Side-chain replacements in a minibinder against TFB5

The target is TFB5 from Mycosphaerellales fungi, a small subunit of the general transcription and DNA repair factor IIH. Its site comprises a β-strand edge and the adjoining sheet face, where acidic residues border a hydrophobic patch.

Target sequence: MPRAIAGVLVECDPSIKAILVKIDTEHHHDFIIEEIDDEHLLIKSNKHEDLKQLLRDALKDTVREAEDSSESD

Starting binder, 80 residues: SEEAAFEAFKRKFRERFKNGSPEEREAAEEFIDNVAEYLPEILAALNEPGYIISMPVTYFNRDVLRRLVKGLIDFKEALQ

Modelled complex:
Amino acid sequence: MPRAIAGVLVECDPSIKAILVKIDTEHHHDFIIEEIDDEHLLIKSNKHEDLKQLLRDALKDTVREAEDSSESD
Amino acid sequence: SEEAAFEAFKRKFRERFKNGSPEEREAAEEFIDNVAEYLPEILAALNEPGYIISMPVTYFNRDVLRRLVKGLIDFKEALQ
């Protein structure tokens, strides 16, 4: 049995969690160790910074798309 | 007060894990230390929708992890 693992507990809104889960799925489940509940995730400690950057990029794009939707087709 | 809520959290949390294995009690103590370190972020999350808390935790298994999270939820409830 493996000993204790270093992880990062992330608490966020369910909408943010959904984005993180989608990113994790697109990356072959490489980030998330455990989905605890609707607002809590356990992330691999050595992958947390990569996941943060991917989330930051996704959130930036989502905000832009929502604000610019009237300009787009 | 927030200080009183944190002291109560520590007492309740330690009692919750009092009969746990040495590893479980160690994880609880580390979690307490991390909550103290990240307390400003936890407080900010109570007042800001969409705030994301990220804090280190030692993971043993699902049961221990869920008990740690339950304690955090109870603490946030007490702060409100």

Binder residues 53 to 59 pair, backbone to backbone, with the target strand running from Ile5 to Glu11, while the binder's third helix lies across target Glu34, Ile36, His40 and Leu42. All structures and outcomes here are model predictions, untested by experiment. Each variant is built from and compared with the template, meaning the best design so far.

1. Binding-wise, the V69I and G71L variant is predicted to be impaired. In the third helix, Ile69 touches target Leu9, Ile36 and His40 just as valine does, and position 71 stays off the target. The contacts do not explain the loss.

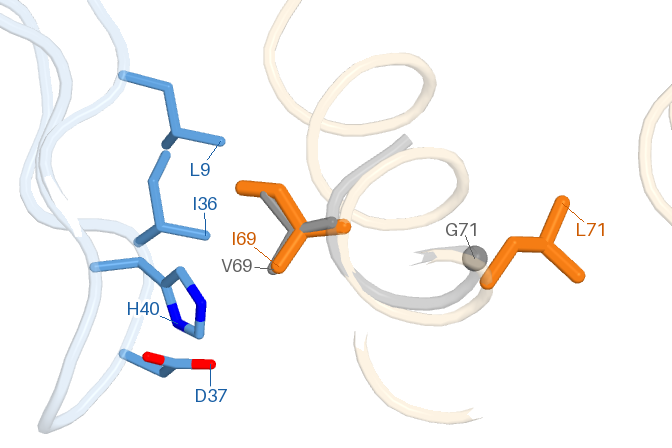
V69I and G71L, with old side chains in gray, new ones in orange, and target Leu9, Ile36, Asp37 and His40 in blue. In every panel, a dashed line is a polar contact in that particular model; a bond that most other predictions lack is treated as absent in the text.

2. Consider I52N, V57N and R62Y, which together greatly worsen predicted binding. In the template, loop residue Ile52 rests on target Cys12 and Ile16, strand residue Val57 meets target Leu9, and helix residue Arg62 forms a salt bridge with target Glu34. The variant cannot be placed reliably, perhaps because it gives up both hydrophobic surface and a complementary charge.

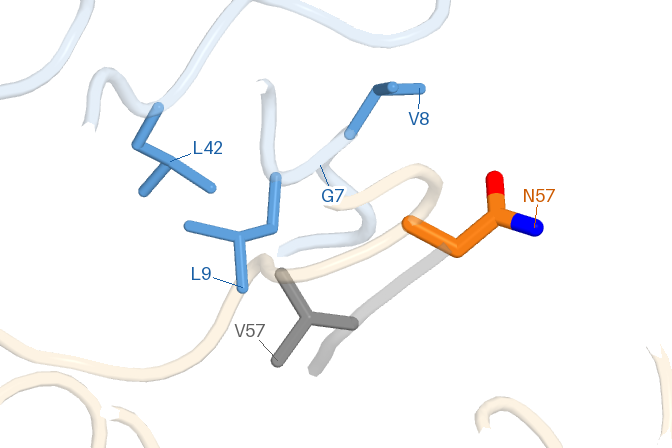
V57N laid onto the template's pose, near target Gly7, Val8, Leu9 and Leu42.

3. If the binder takes on F31L and V69F, its engagement with the target will likely be severely impaired. Both original residues, from the second and third helices, touch target Leu9, and no dependable binding geometry emerges without them. A phenyl ring may be too large for the space around binder position 69.

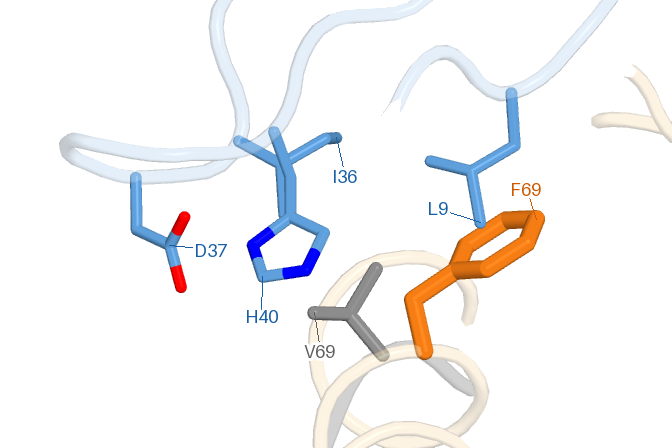
V69F beside target Leu9, Ile36, Asp37 and His40.

4. For binding to the target, E3R with I53V is predicted to be beneficial. Binder Val53 keeps the backbone hydrogen bond to target Glu11 but loses isoleucine's packing there, while position 3, in the first helix, makes no lasting contact. Binder Phe60 gains target Pro2 and binder Lys76 bonds to target His40, although the strand loses packing on target Ala4 and Leu9. Neither replacement can be credited alone, and both enter the template.

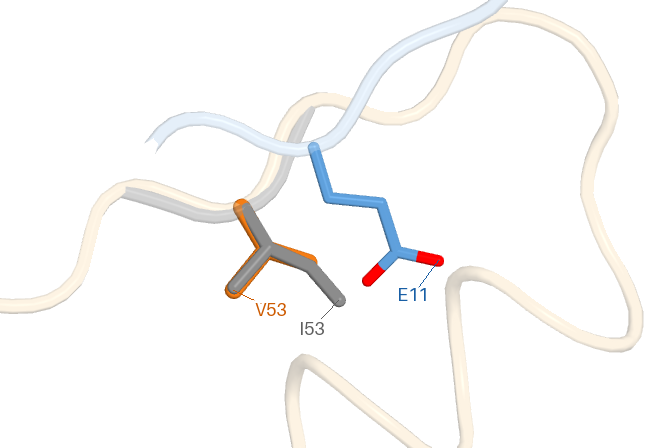
I53V beside target Glu11.

5. Compared with the template, the binder carrying F60H and K76M shows a large loss of predicted affinity. Loop residue Phe60 covers target Pro2, Arg3 and Ala4, whereas histidine reaches only Pro2. In the third helix, Met76 cannot reproduce lysine's salt bridge to target Glu11 or its bond to His40. The whole binder shifts, which obscures each replacement's part.

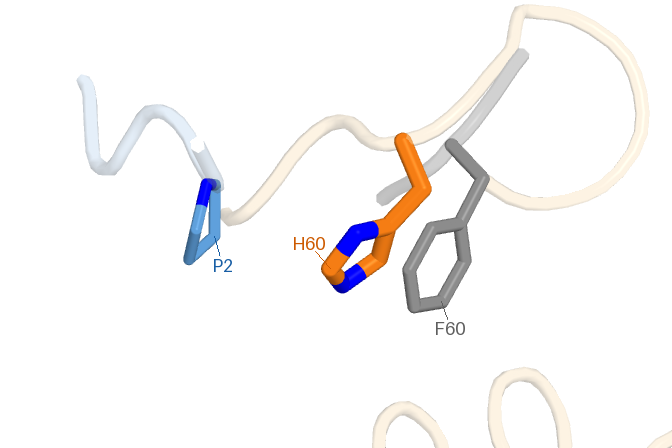
F60H near target Pro2, with the old binder laid onto the new pose.

6. Binding-wise, the D63R and K76M variant is predicted to be essentially unchanged. Binder position 63 has no stable contact either way, and Met76 only grazes target Glu11. The lysine's polar bonds seem dispensable here, unless the added arginine compensates. The template stays as it is.

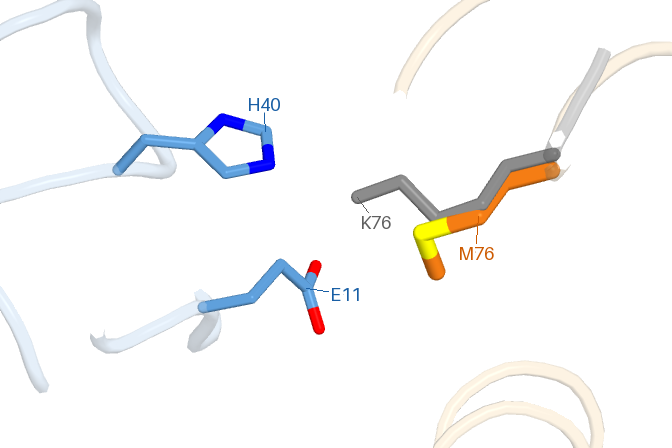
K76M beside target Glu11 and His40.

7. Consider I52M with Y59N, which sharply worsens modelled binding. Binder Met52 leaves target Ile16 for Val10, Lys52 and Leu55, while keeping Cys12. Binder Asn59 preserves the strand pairing but loses tyrosine's packing on target Ile5 and Leu42, and binder Phe60 loses its contacts too. Backbone bonds alone may be insufficient at this end of the strand.

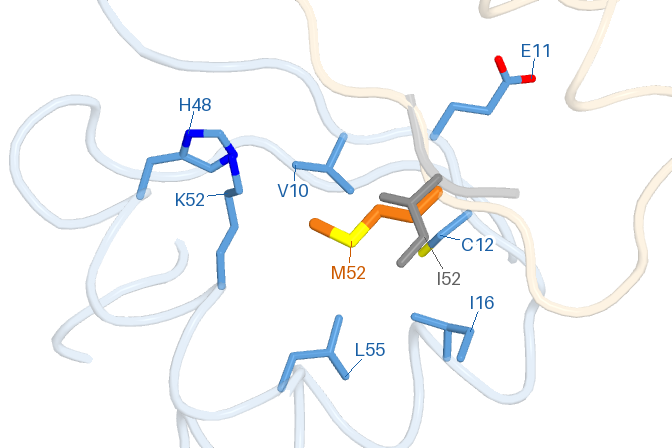
I52M among target Val10, Cys12, Ile16, Lys52 and Leu55.

8. If the binder takes on I52Y and L65F, its engagement will likely be impaired. Binder Tyr52 reaches the same residues as methionine does and hydrogen-bonds to target His48, which loses its bond to binder Ser54. In the third helix, Phe65 keeps target Ile36 and Leu42 but gives up Glu34. The larger rings may rearrange the interface without improving its fit.

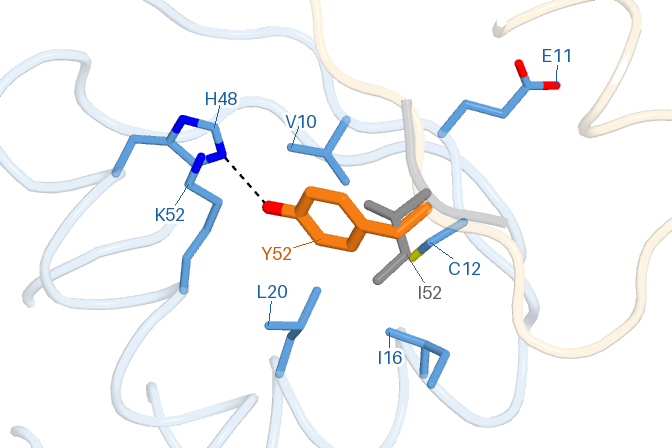
I52Y among target Val10, Cys12, Ile16, His48 and Lys52.

9. For binding, V57I with L72V is predicted to be very harmful. Binder Ile57 keeps its backbone bond to target Gly7 and now reaches Leu9 and Leu42, while helix position 72 remains marginal. However, binder Phe31 loses target Leu9 and binder Lys76 loses target His40. Extra bulk on the strand, or less on the helix, may disturb how the helices settle.

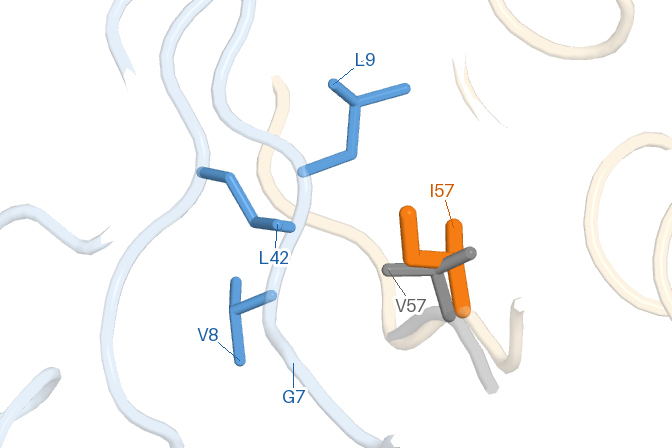
V57I beside target Gly7, Val8, Leu9 and Leu42.

10. Against the template, the binder carrying R66D and K76M shows little change in computed affinity. These third-helix positions surrender salt bridges to target Glu34 and Glu11, respectively. Binder Arg62 picks up bonds to the backbone of target Glu35 and Ile36, and binder Val57 regains target Leu9, possibly offsetting the cost. Neither replacement is retained.

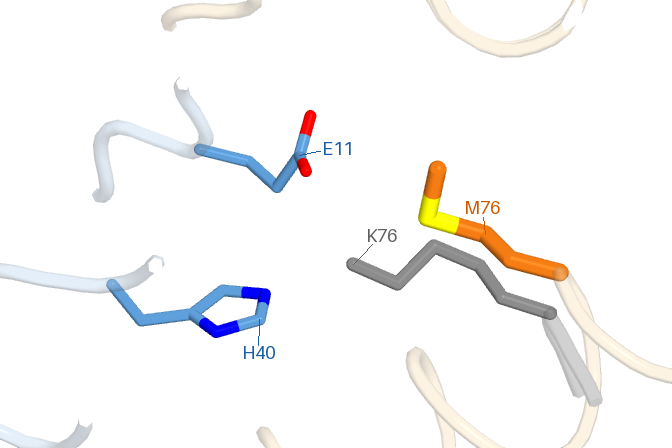
K76M near target Glu11 and His40.

11. Binding-wise, the G50H, I52H and M55W variant is predicted to be badly impaired. In the template, Gly50 bonds through its backbone to target Asp13, Ile52 covers target Cys12 and Ile16, and Met55 pairs with target Leu9. The variant finds no convincing placement, suggesting that this stretch cannot accommodate all these rings.

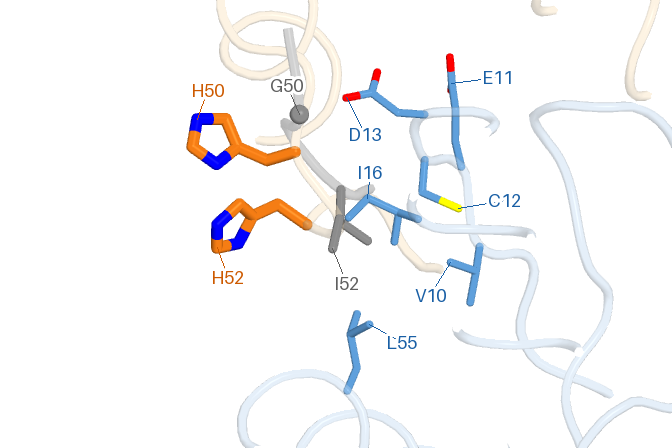
I52H and G50H near target Cys12, Asp13 and Ile16.

12. Consider Y59I and R62P, which are expected to weaken binding greatly. Binder Ile59 keeps its backbone bond and touches target Leu42, but no longer lies against Ile5. Binder Pro62 abandons target Glu34 altogether. Losing the aromatic surface or the charge could be responsible, and proline may also restrict the local backbone.

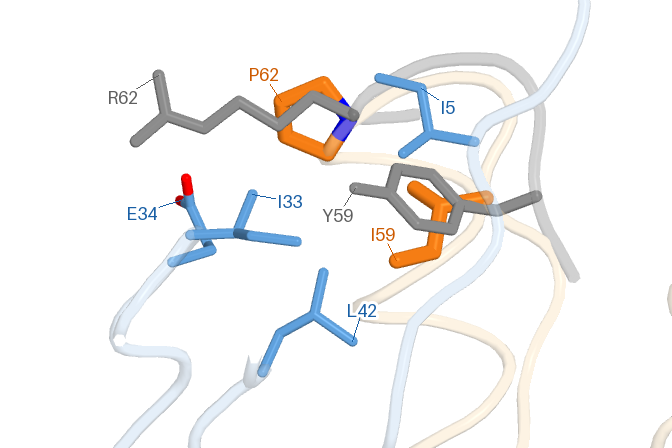
Y59I and R62P beside target Ile5, Ile33, Glu34 and Leu42.

13. If the binder takes on R62S and K76M, its engagement will likely be much weaker. Binder Ser62 offers target Glu34 a hydrogen bond in place of arginine's packing and salt bridge, and binder Met76 makes no lasting contact. Because K76M is tolerated in variants 6 and 10, losing Arg62 is the likelier cause.

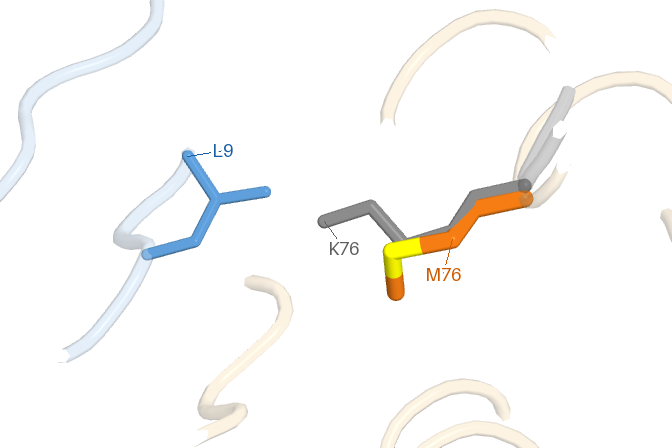
K76M near target Leu9, with the old binder laid onto the new pose.

14. For binding, the combination of I52R, Y59W and L65F is predicted to be very harmful. The original residues all cover hydrophobic parts of the target, including Ile16, Ile5 and Leu42, and the variant yields no trustworthy complex. A charge at one end and crowding around target Leu42 at the other are plausible reasons.

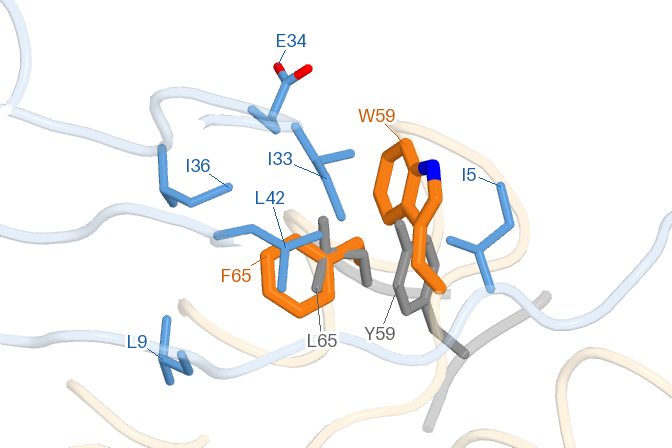
Y59W and L65F among target Ile5, Glu34, Ile36 and Leu42.

15. Compared with the template, the binder carrying F13I, F60H and D63R shows a gain in predicted affinity. Binder positions 13 and 63, in the first and third helices, stay off the target, and His60 only brushes target Arg3 and Ala4, where phenylalanine packs. Binder Val57 gains target Leu9 and Leu42, and binder Tyr59 gains target Ile33, although binder Phe31 and Ile52 lose target Leu9 and Ile16. Better seating of the strand may explain the gain, but no single replacement is isolated. All three enter the template.

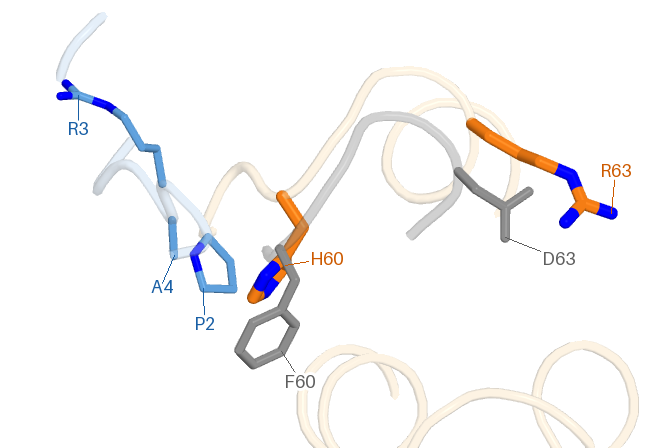
F60H and D63R with target Pro2, Arg3 and Ala4.

16. Binding-wise, the K12R and K76M variant is predicted to be impaired. Binder position 12, in the first helix, remains out of contact. Met76 again forfeits the bonds to target Glu11 and His40, and binder Tyr59 loses its hold on target Glu34. Together with variant 5, this hints that Lys76 matters more when the binder carries His60, though K12R may contribute.

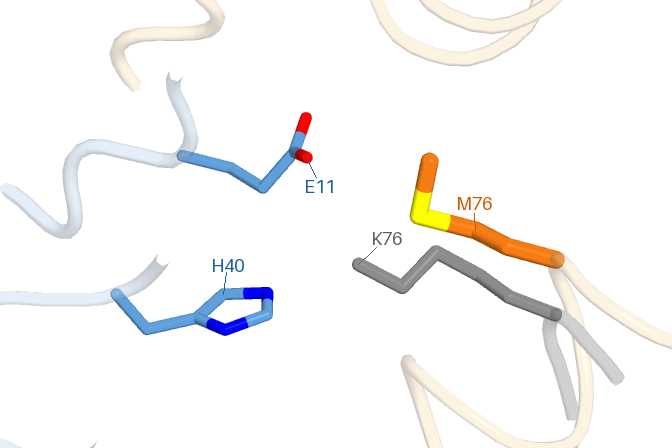
K76M alongside target Glu11 and His40.

17. Consider L46V and I73T, which worsen computed binding. Binder Ile73 rests against target His40, whereas the smaller, more polar threonine only skims His40 and Asp37. Reduced packing there is a plausible cause. Binder position 46, in the second helix, makes no steady contact but could affect the fold.

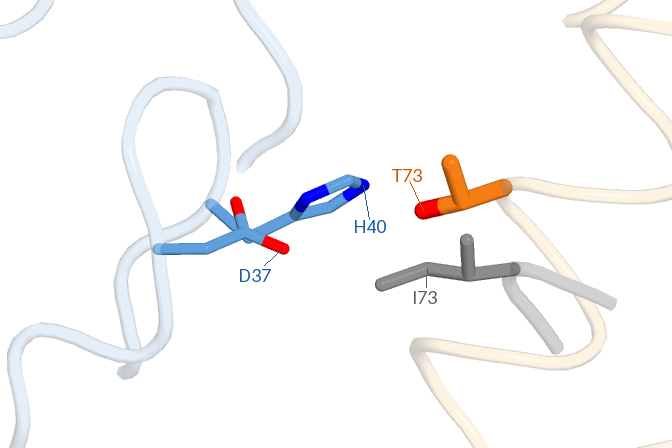
I73T beside target Asp37 and His40.

18. If the binder takes on V57T and I73T, its engagement will likely be severely impaired. Binder Thr73 again scarcely reaches target His40, while Thr57 keeps the strand pairing and target Leu9 but loses Leu42. Binder Tyr59 also lets go of target Glu34. The steeper drop than in variant 17 suggests that a hydroxyl at position 57 suits this hydrophobic patch poorly.

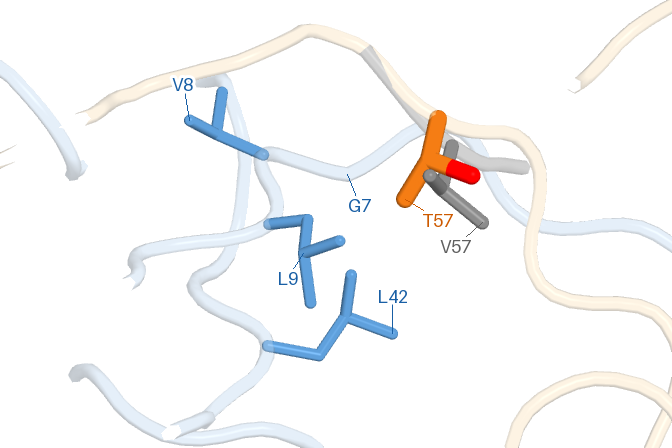
V57T beside target Gly7, Val8, Leu9 and Leu42.

19. For binding, R62F with L65I is predicted to be harmful. Binder Phe62 lies against target Ile33 and Glu34 but cannot form arginine's salt bridge. Binder Ile65 keeps target Leu42 and loses Glu34 and Ile36, so both charge and side-chain branching may matter here.

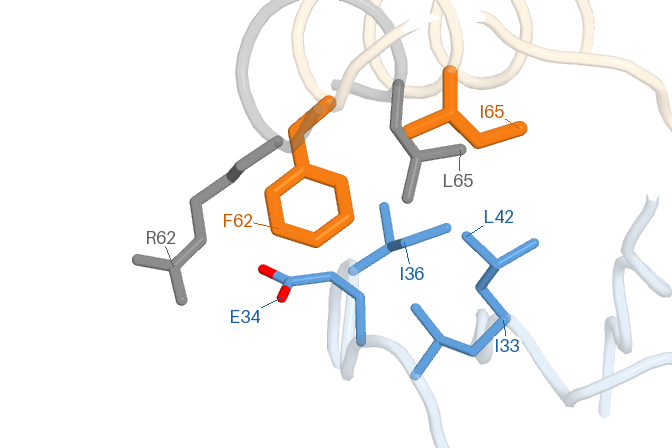
L65I and R62F beside target Ile33, Glu34, Ile36 and Leu42.

The best design is variant 15, which carries E3R, F13I, I53V, F60H and D63R and is predicted to bind far better than the starting binder.

Final sequence: SERAAFEAFKRKIRERFKNGSPEEREAAEEFIDNVAEYLPEILAALNEPGYIVSMPVTYHNRRVLRRLVKGLIDFKEALQ

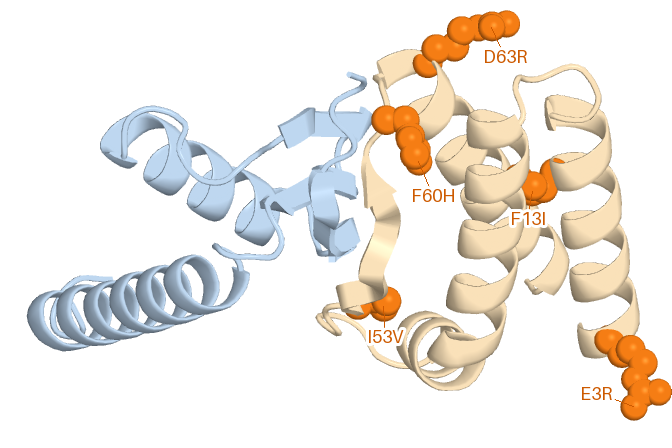
The final complex, with the target in pale blue, the binder in pale orange and side chains that differ from the start as orange spheres.

The predictions favor a binder strand whose positions 53, 55, 57 and 59 pair with target Glu11, Leu9, Gly7 and Ile5. Side-chain fit appears to matter even when that pairing survives. Binder position 57 does best with a compact, nonpolar valine over target Leu9 and Leu42, and position 59 with a tyrosine that covers target Ile5, Ile33 and Leu42 and bonds to Glu34. In the preceding loop, Ile52 is preferred against target Cys12.

Along the third helix, the predictions favor a positive Arg62 opposite target Glu34, followed by aliphatic Leu65, Val69 and Ile73 across target Leu42, Ile36 and His40. Binder Lys76 seems worth keeping alongside His60, whereas the charge at 66 and close packing at 60 look negotiable. Because the replacements come in combinations, these preferences are inferences. They argue against adding bulky rings at binder positions 52, 65 and 69, putting small polar residues at 57, 59 and 73, or removing the charge at 62.